Biochemist: The target is a DUF3127 domain-containing protein from Flavobacteriales: MKNLEATGTIVRVLETEVRGENQFKTRKVHLKTEEEYPQTIELQFTQGNVTLLDGKKEGDKVKITYNLKGKEYTKDGNPLVFNTLQGWKIEKLA

The starting nanobody, numbered sequentially along its chain, is: QVQLQESGGGLVQAGGSLRLSCAASGSLDGDPIYGWYRQAPGKQREFVAISHLTYIDYAGSVKGRFTISRDNAKNTVYLQMNSLEPEDTAVYYCNVLDDTGQYWGQGTQVTVSA

Structure prediction before any mutation:
């Protein structure tokens, strides 16, 4: 399977959030894609990967490699699907 | 090995309030989906409330009376139950779905007397 990649300009890097007594770490970044009809997307980095966003800031042009993840949840017989873009590599381009 | 433990159930008179807690031991992956379900004797388990990121929803029968919330630092989800009615009597279960699986608590009994 080919890697999923998104190229764009960082809009914001959010603060690291820590959850539970085991201190599970997550950190999110908002990326504006570079295309004819730009999209602002959210990618999430977890655990040790949160440090990959150290030193990254608004205006940086980057390529983020990610997994497309989804969760299905059924309530009262009605399905809900929640999608997440989980980043695991980030490269500053210029 | 995530384990869930509900607490806060009990006996309360109609019109009263209870606050249920559900604490998760272990590590939850991703942005977990937290839910509350209940089961009255002889009935199927039914949905009560869900919380996932900023998304919150309720079963119609509890909307306006129950509030789901969570404390991410403690891996704990809450259900504040106000204006309780005898029809709310049930075993209440918490449910957590993370990236690795779906986990259920053992349940806590809520009994609402007329």
């Amino acid at each position: 399977m080919k890697n999923l990649e998104a190229t764009g300009t960082i809009v914001r890097v959010l603060e690291t959030e820590v959850r539970g007594e085991n201190q599970f770490k997550t950190r999110k970044v908002h990326l504006k894609t570079e295309e004819e009809y730009p999209q602002t997307i959210e990618l999430q980095f977890t655990q040790g990967n949160v440090t990959l966003l150290d030193g990254k800031k608004e205006g940086d042009k980057v390529k983020i490699t990610y997994n497309l993840k989804g969760k299905e949840y059924t309530k009262d017989g009605n399905p809900l699907v929640f999608n997440t873009l989980q980043g695991w590599k980030i490269e500053k381009l210029a | 090995q995530v384990q869930l433990q509900e607490s806060g159930g009990g006996l309360v008179q109609a019109g009263g309030s209870l606050r249920l807690s559900c604490a998760a031991s272990g590590s939850l992956d991703g942005d977990p989906i937290y839910g509350w379900y209940r089961q009255a004797p002889g009935k199927q388990r039914e949905f009560v409330a869900i919380s996932h990121l900023t998304y919150i929803d309720y079963a119609g029968s509890v909307k306006g009376r129950f509030t789901i919330s969570r404390d991410n630092a403690k891996n704990t989800v809450y259900l504040q139950m106000n204006s309780l009615e005898p029809e709310d009597t049930a075993v209440y279960y918490c449910n957590v779905l993370d990236d690795t699986g779906q986990y259920w608590g053992q349940g806590t009994q809520v009994t609402v007397s007329a």

Structural biologist: Every structure and binding verdict here comes from computation rather than experiment.

Biochemist: The first variant combines P32A in CDR1, where proline rests against the target's R19, with H52Y in CDR2, where histidine meets its F82. How do you rate the pair?

Structural biologist: Very harmful, most likely. No reliable bound pose is predicted. Losing the rigid proline may loosen CDR1, but either swap could be responsible. The starting design remains our template.

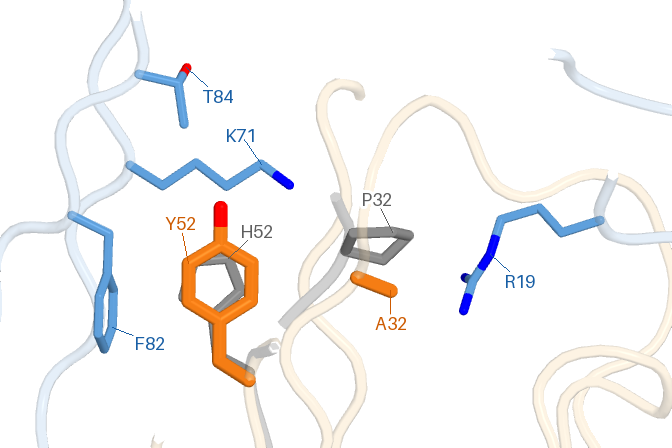
H52Y and P32A near the target's R19, K71 and F82, with old side chains gray, new ones orange and target residues blue. These views use one predicted model apiece and draw its polar contacts as dashes; the text follows the consensus of the predictions, so the two can differ.

Biochemist: S27 in CDR1 grazes the target's N22 and F24, and L53 in CDR2 grazes its K28. Does S27F with L53E outperform the template?

Structural biologist: Yes, it is predicted to. F27 packs against N22 and F24, while E53 forms a salt bridge with K28, despite the target's nearby, like-charged E42. Added nonpolar surface and charge pairing could both help. Both swaps enter the template.

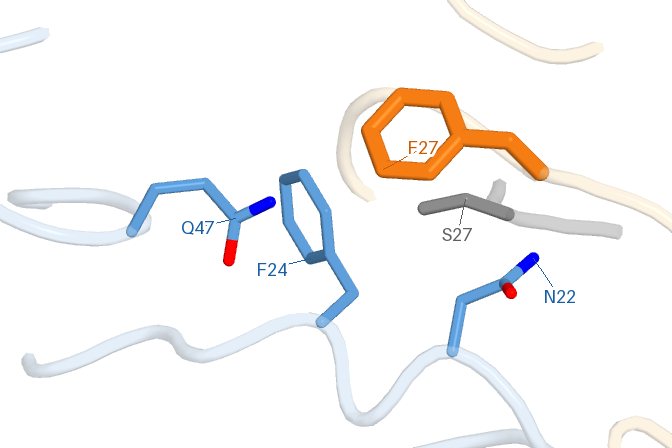
S27F beside the target's N22, F24 and Q47.

Biochemist: D29 in CDR1 brushes the target's R19 and F24, while Y55 in CDR2 lies against its L80 and F82. How do D29S and Y55G change binding?

Structural biologist: They erode predicted binding severely, leaving no dependable pose. Glycine strips an aromatic ring from a hydrophobic patch, a plausible cause, though D29S may contribute.

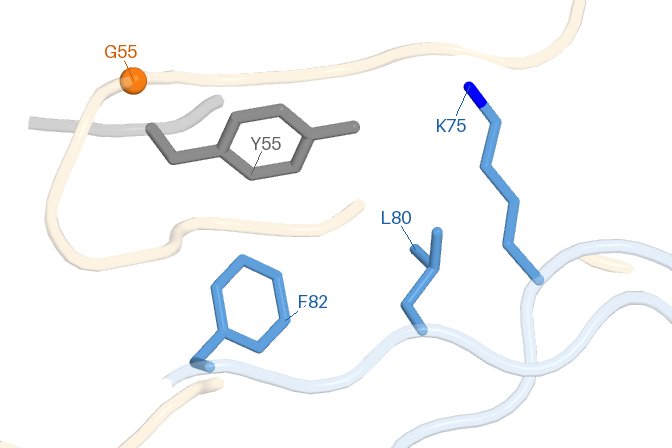
Y55G with the target's K75, L80 and F82.

Biochemist: G30 in CDR1 makes a backbone hydrogen bond to the target's R19, and D57 in CDR2 pairs with its K75. Would you anticipate a drop in predicted binding from G30Y with D57W?

Structural biologist: Yes, weaker binding is predicted. Y30 keeps that bond and packs on the target's F24, T26, Q44, T46 and T84, but neighboring binder residues L28, D31 and P32 lose contacts. W57 merely packs against K75. A disturbed loop and the missing salt bridge may outweigh the new packing.

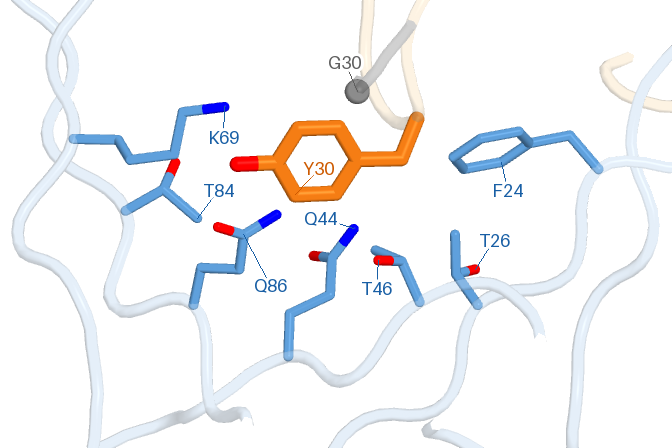
G30Y among the target's F24, T26, Q44, T46 and T84.

Biochemist: How do you rate D29Q with G35Y? Both CDR1 positions make only glancing contact, D29 with the target's R19 and F24, and G35 with its Y73.

Structural biologist: Very harmful, by prediction, with no trustworthy pose. There may be no room for a ring at position 35, though the swaps are not separated.

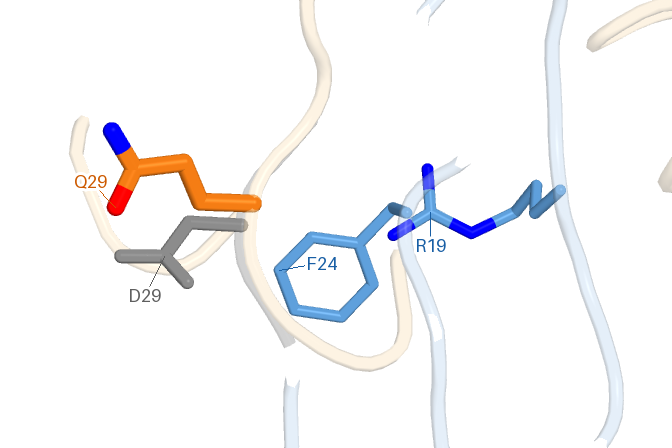
D29Q near the target's R19 and F24.

Biochemist: The backbone of L28 in CDR1 hydrogen-bonds to the target's R19, and D57 has its salt bridge to K75. Does L28Y with D57R beat the template?

Structural biologist: No, it is predicted to fall far short. Y28 loses the bond and only skims the target's F24, which the binder's F27 stops packing against. R57 finds no stable partner, perhaps because a positive side chain now faces a lysine.

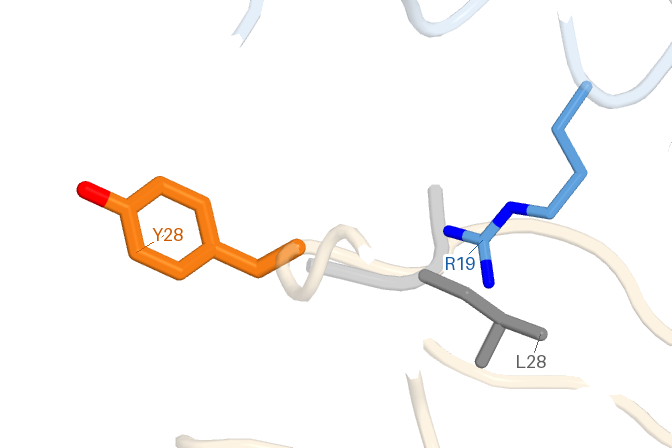
L28Y beside the target's R19.

Biochemist: G26 in CDR1 bonds through its backbone to the target's N22, and N95 in CDR3 hydrogen-bonds to its Y73. What do G26D and N95K do?

Structural biologist: They weaken modelled binding. D26 hardly reaches N22, and K95 lies against Y73 without bonding. Glycine's backbone freedom and asparagine's short amide may each suit those hydrogen bonds better.

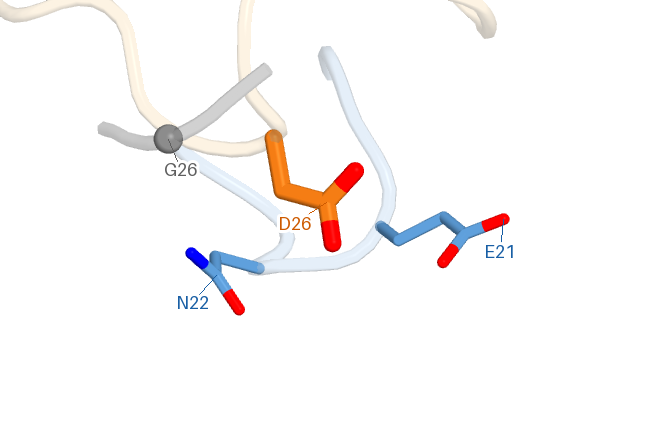
G26D near the target's E21 and N22, with the old binder superimposed on the new pose.

Biochemist: D31 in CDR1 hydrogen-bonds to the target's Q44 and, through its backbone, to K71. H52 packs on the target's F82. Is D31T with H52Y expected to bind less well?

Structural biologist: No, better binding is expected. T31 gives up Q44 but keeps the backbone bond, and Y52 packs on both K71 and F82. The larger ring may fill that space better, although D31T could share the credit. Both are carried forward. This also casts suspicion on P32A in the first variant.

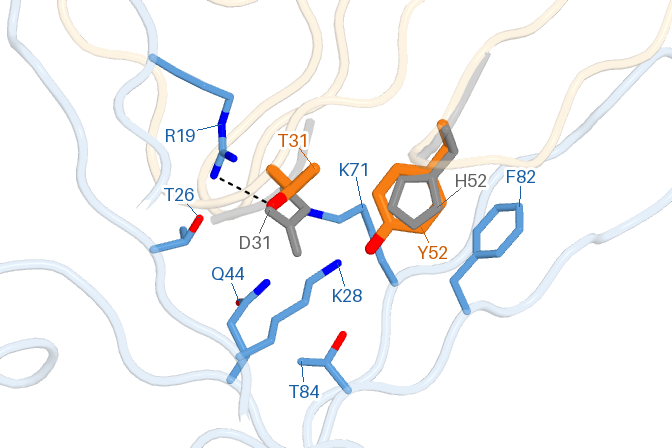
D31T and H52Y with the target's Q44, K71 and F82.

Biochemist: In this template, D29 skims the target's F24, and Y55 hydrogen-bonds to its K75 while covering L80 and F82. Your rating for D29P with Y55R?

Structural biologist: Strongly harmful, the prediction says. P29 gains packing on F24, but R55 retains only F82, and the binder's Y52 loses its packing on K71. Arginine is probably a poor cover for a hydrophobic patch beside a lysine, and proline may constrain CDR1.

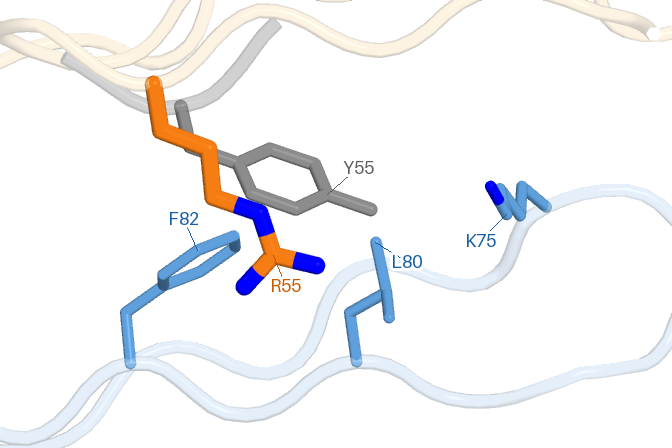
Y55R facing the target's K75, L80 and F82.

Biochemist: In CDR3, N95 hydrogen-bonds to the target's Y73, and D98 just brushes its K71. Does N95V with D98N outperform the template?

Structural biologist: No, it underperforms in the model. V95 packs on Y73 but cannot bond through its side chain, and N98 stays marginal. Both replacements of N95 lose that hydrogen bond, which suggests it matters, though neither comes alone.

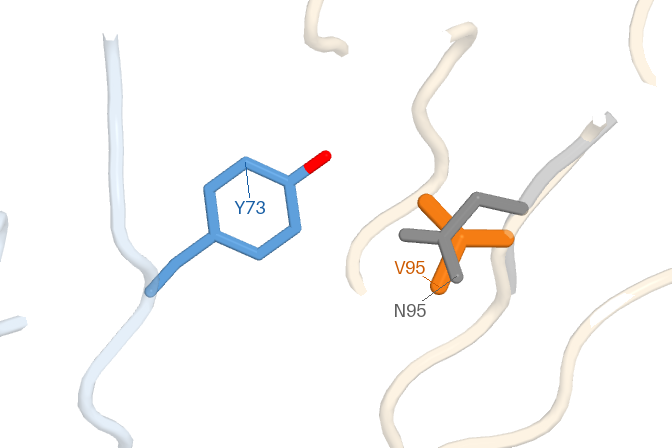
N95V beside the target's Y73.

Biochemist: Y55 contacts the target's K75, L80 and F82, and D99 in CDR3 forms salt bridges with its K69 and K71. How do Y55F and D99N affect binding?

Structural biologist: They reduce predicted binding. F55 preserves the packing but lacks the hydroxyl that reached K75. N99 offers only a hydrogen bond to K71, and the binder's T31 loses its backbone bond. Both swaps keep roughly the same shape, so lost polar interactions are the likely cost.

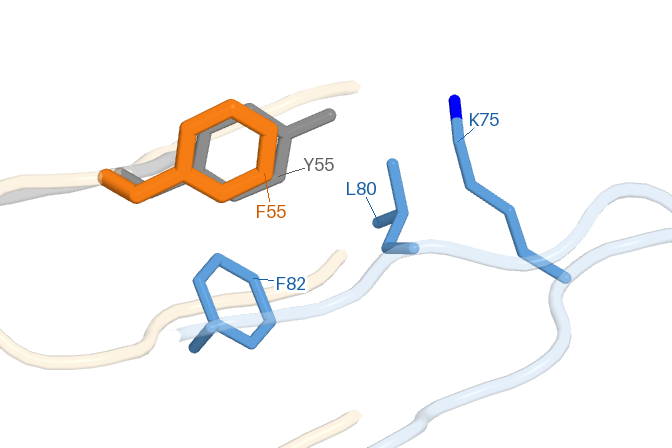
Y55F with the target's K75, L80 and F82.

Biochemist: G30 now sits lightly against the target's R19 and F24, and G35 against its Y73. Is G30Y with G35F predicted to bind less well than the template?

Structural biologist: Yes, much weaker binding is predicted, and no convincing pose appears. G30Y still allowed a pose earlier, whereas both variants with a ring at position 35 lack one. That points toward crowding there.

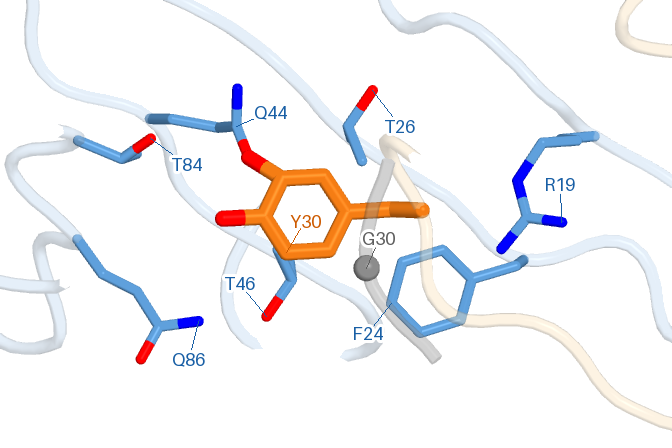
G30Y near the target's R19, F24, T26 and Q44.

Biochemist: D29 has its faint contact with the target's F24, and Y52 packs on its K71 and F82. How would you rate D29Q with Y52F?

Structural biologist: Harmful, most likely, going by the prediction. Q29 remains peripheral, F52 keeps only F82, and the binder's G26 and T31 lose their backbone bonds. The tyrosine hydroxyl may help seat the ring against K71, but the lost charge at position 29 could matter too.

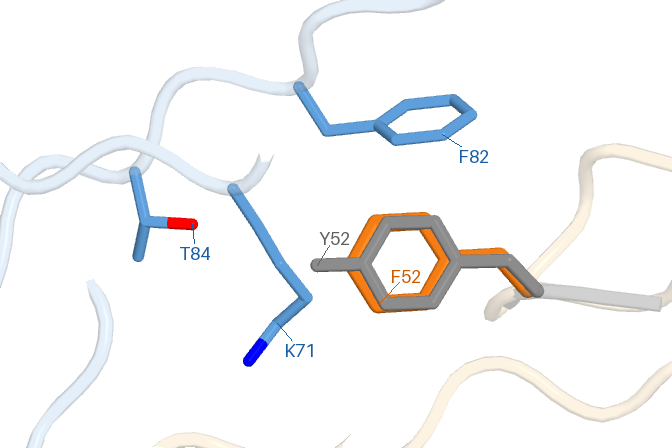
Y52F with the target's K71, F82 and T84.

Biochemist: In CDR3, T100 has no consistent target contact, and Q102 just grazes the target's Y73. Does T100V with Q102L outperform the template?

Structural biologist: Yes, it is computed to bind better, and both swaps are kept. Neither new residue touches the target consistently, although the binder's N95 gains packing on Y73. The contacts do not really explain the gain; an effect on loop shape is only a guess.

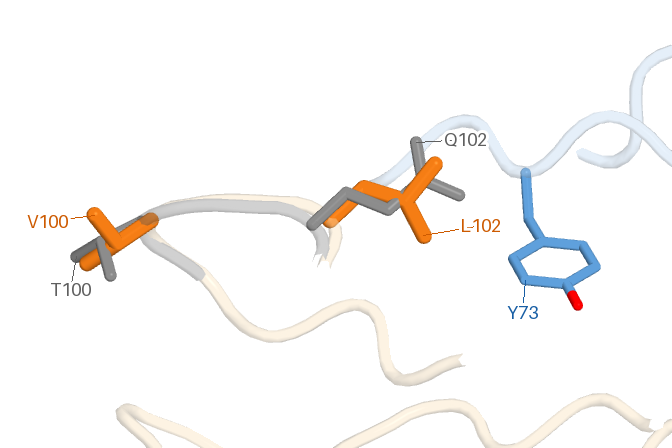
Q102L and T100V with the target's Y73.

Biochemist: I33 in CDR1 packs against the target's K71, Y73 and F82, and D99 pairs with its K69 and K71. What is the effect of I33V with D99N?

Structural biologist: Predicted binding declines. V33 keeps the same partners, while N99 again trades the salt bridges for a hydrogen bond to K71. With D99N in another losing variant, the missing charge is the likelier cause, though valine may also fit less snugly.

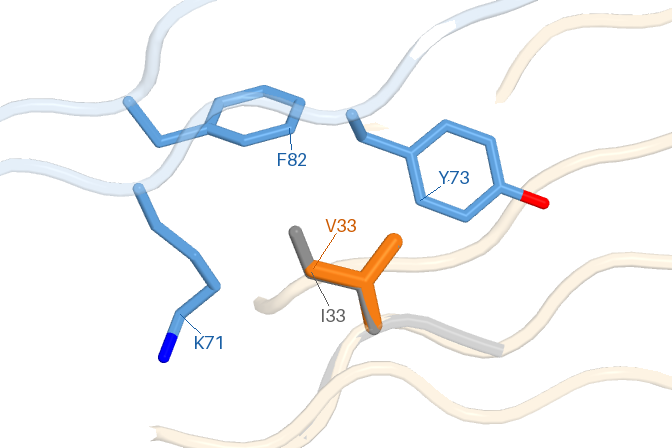
I33V among the target's K71, Y73 and F82.

Biochemist: Here G30's backbone bonds to the target's R19, and I33 meets its K71, Y73 and F82. Would you anticipate a loss of modelled binding from G30V with I33L?

Structural biologist: Yes, far weaker binding is predicted. V30 keeps its bond, but L33 loses K71, as does the backbone of the binder's T31. Leucine branches farther from the backbone than isoleucine and may fit badly, while valine may restrict a loop that favors glycine.

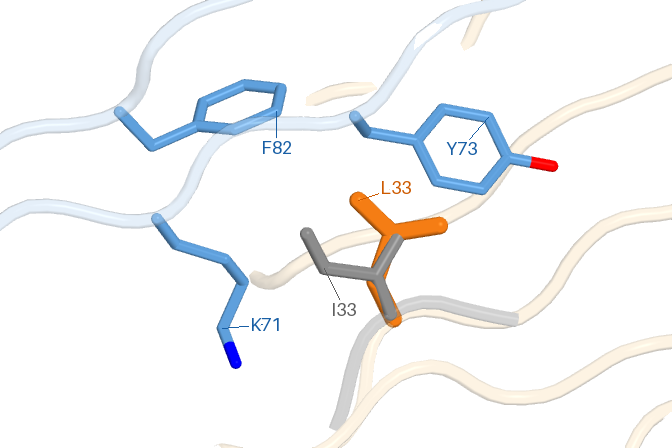
I33L against the target's K71, Y73 and F82.

Biochemist: Which design comes out best overall?

Structural biologist: The one carrying S27F, L53E, D31T, H52Y, T100V and Q102L. It has a confidently modelled interface and is predicted to bind far better than the start. Its sequence is: QVQLQESGGGLVQAGGSLRLSCAASGFLDGTPIYGWYRQAPGKQREFVAISYETYIDYAGSVKGRFTISRDNAKNTVYLQMNSLEPEDTAVYYCNVLDDVGLYWGQGTQVTVSA

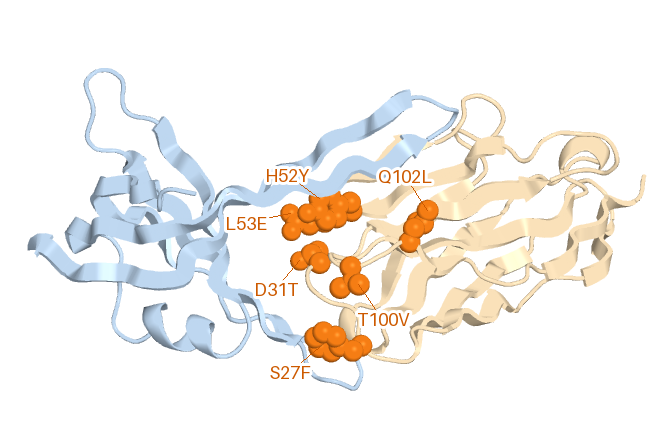
The final complex, with the target pale blue, the binder pale orange and side chains that differ from the start as orange spheres.

Biochemist: So what does this target want from a binder?

Structural biologist: The predictions favor close packing over the target's K71, Y73, L80 and F82. The binder supplies it with isoleucine at 33, tyrosines at 52 and 55, and Y37, I50 and L97, while asparagine at 95 hydrogen-bonds to Y73. They also favor acidic side chains opposite the target's lysines: E53 for K28, D57 for K75, and D99 for K69 and K71.

Along the target's R19 to F24 stretch, the preferred binder places an aromatic ring at 27 and makes backbone hydrogen bonds from G26, L28 and G30 and from framework residues N72 and A73.

The predictions argue against bulk at the binder's G30 or G35, removing the charge at D57 or D99, and giving up Y55 or P32. Every variant replacing D29 also fares worse, despite its slight contact. Since all swaps come in pairs, each single-position preference remains an inference.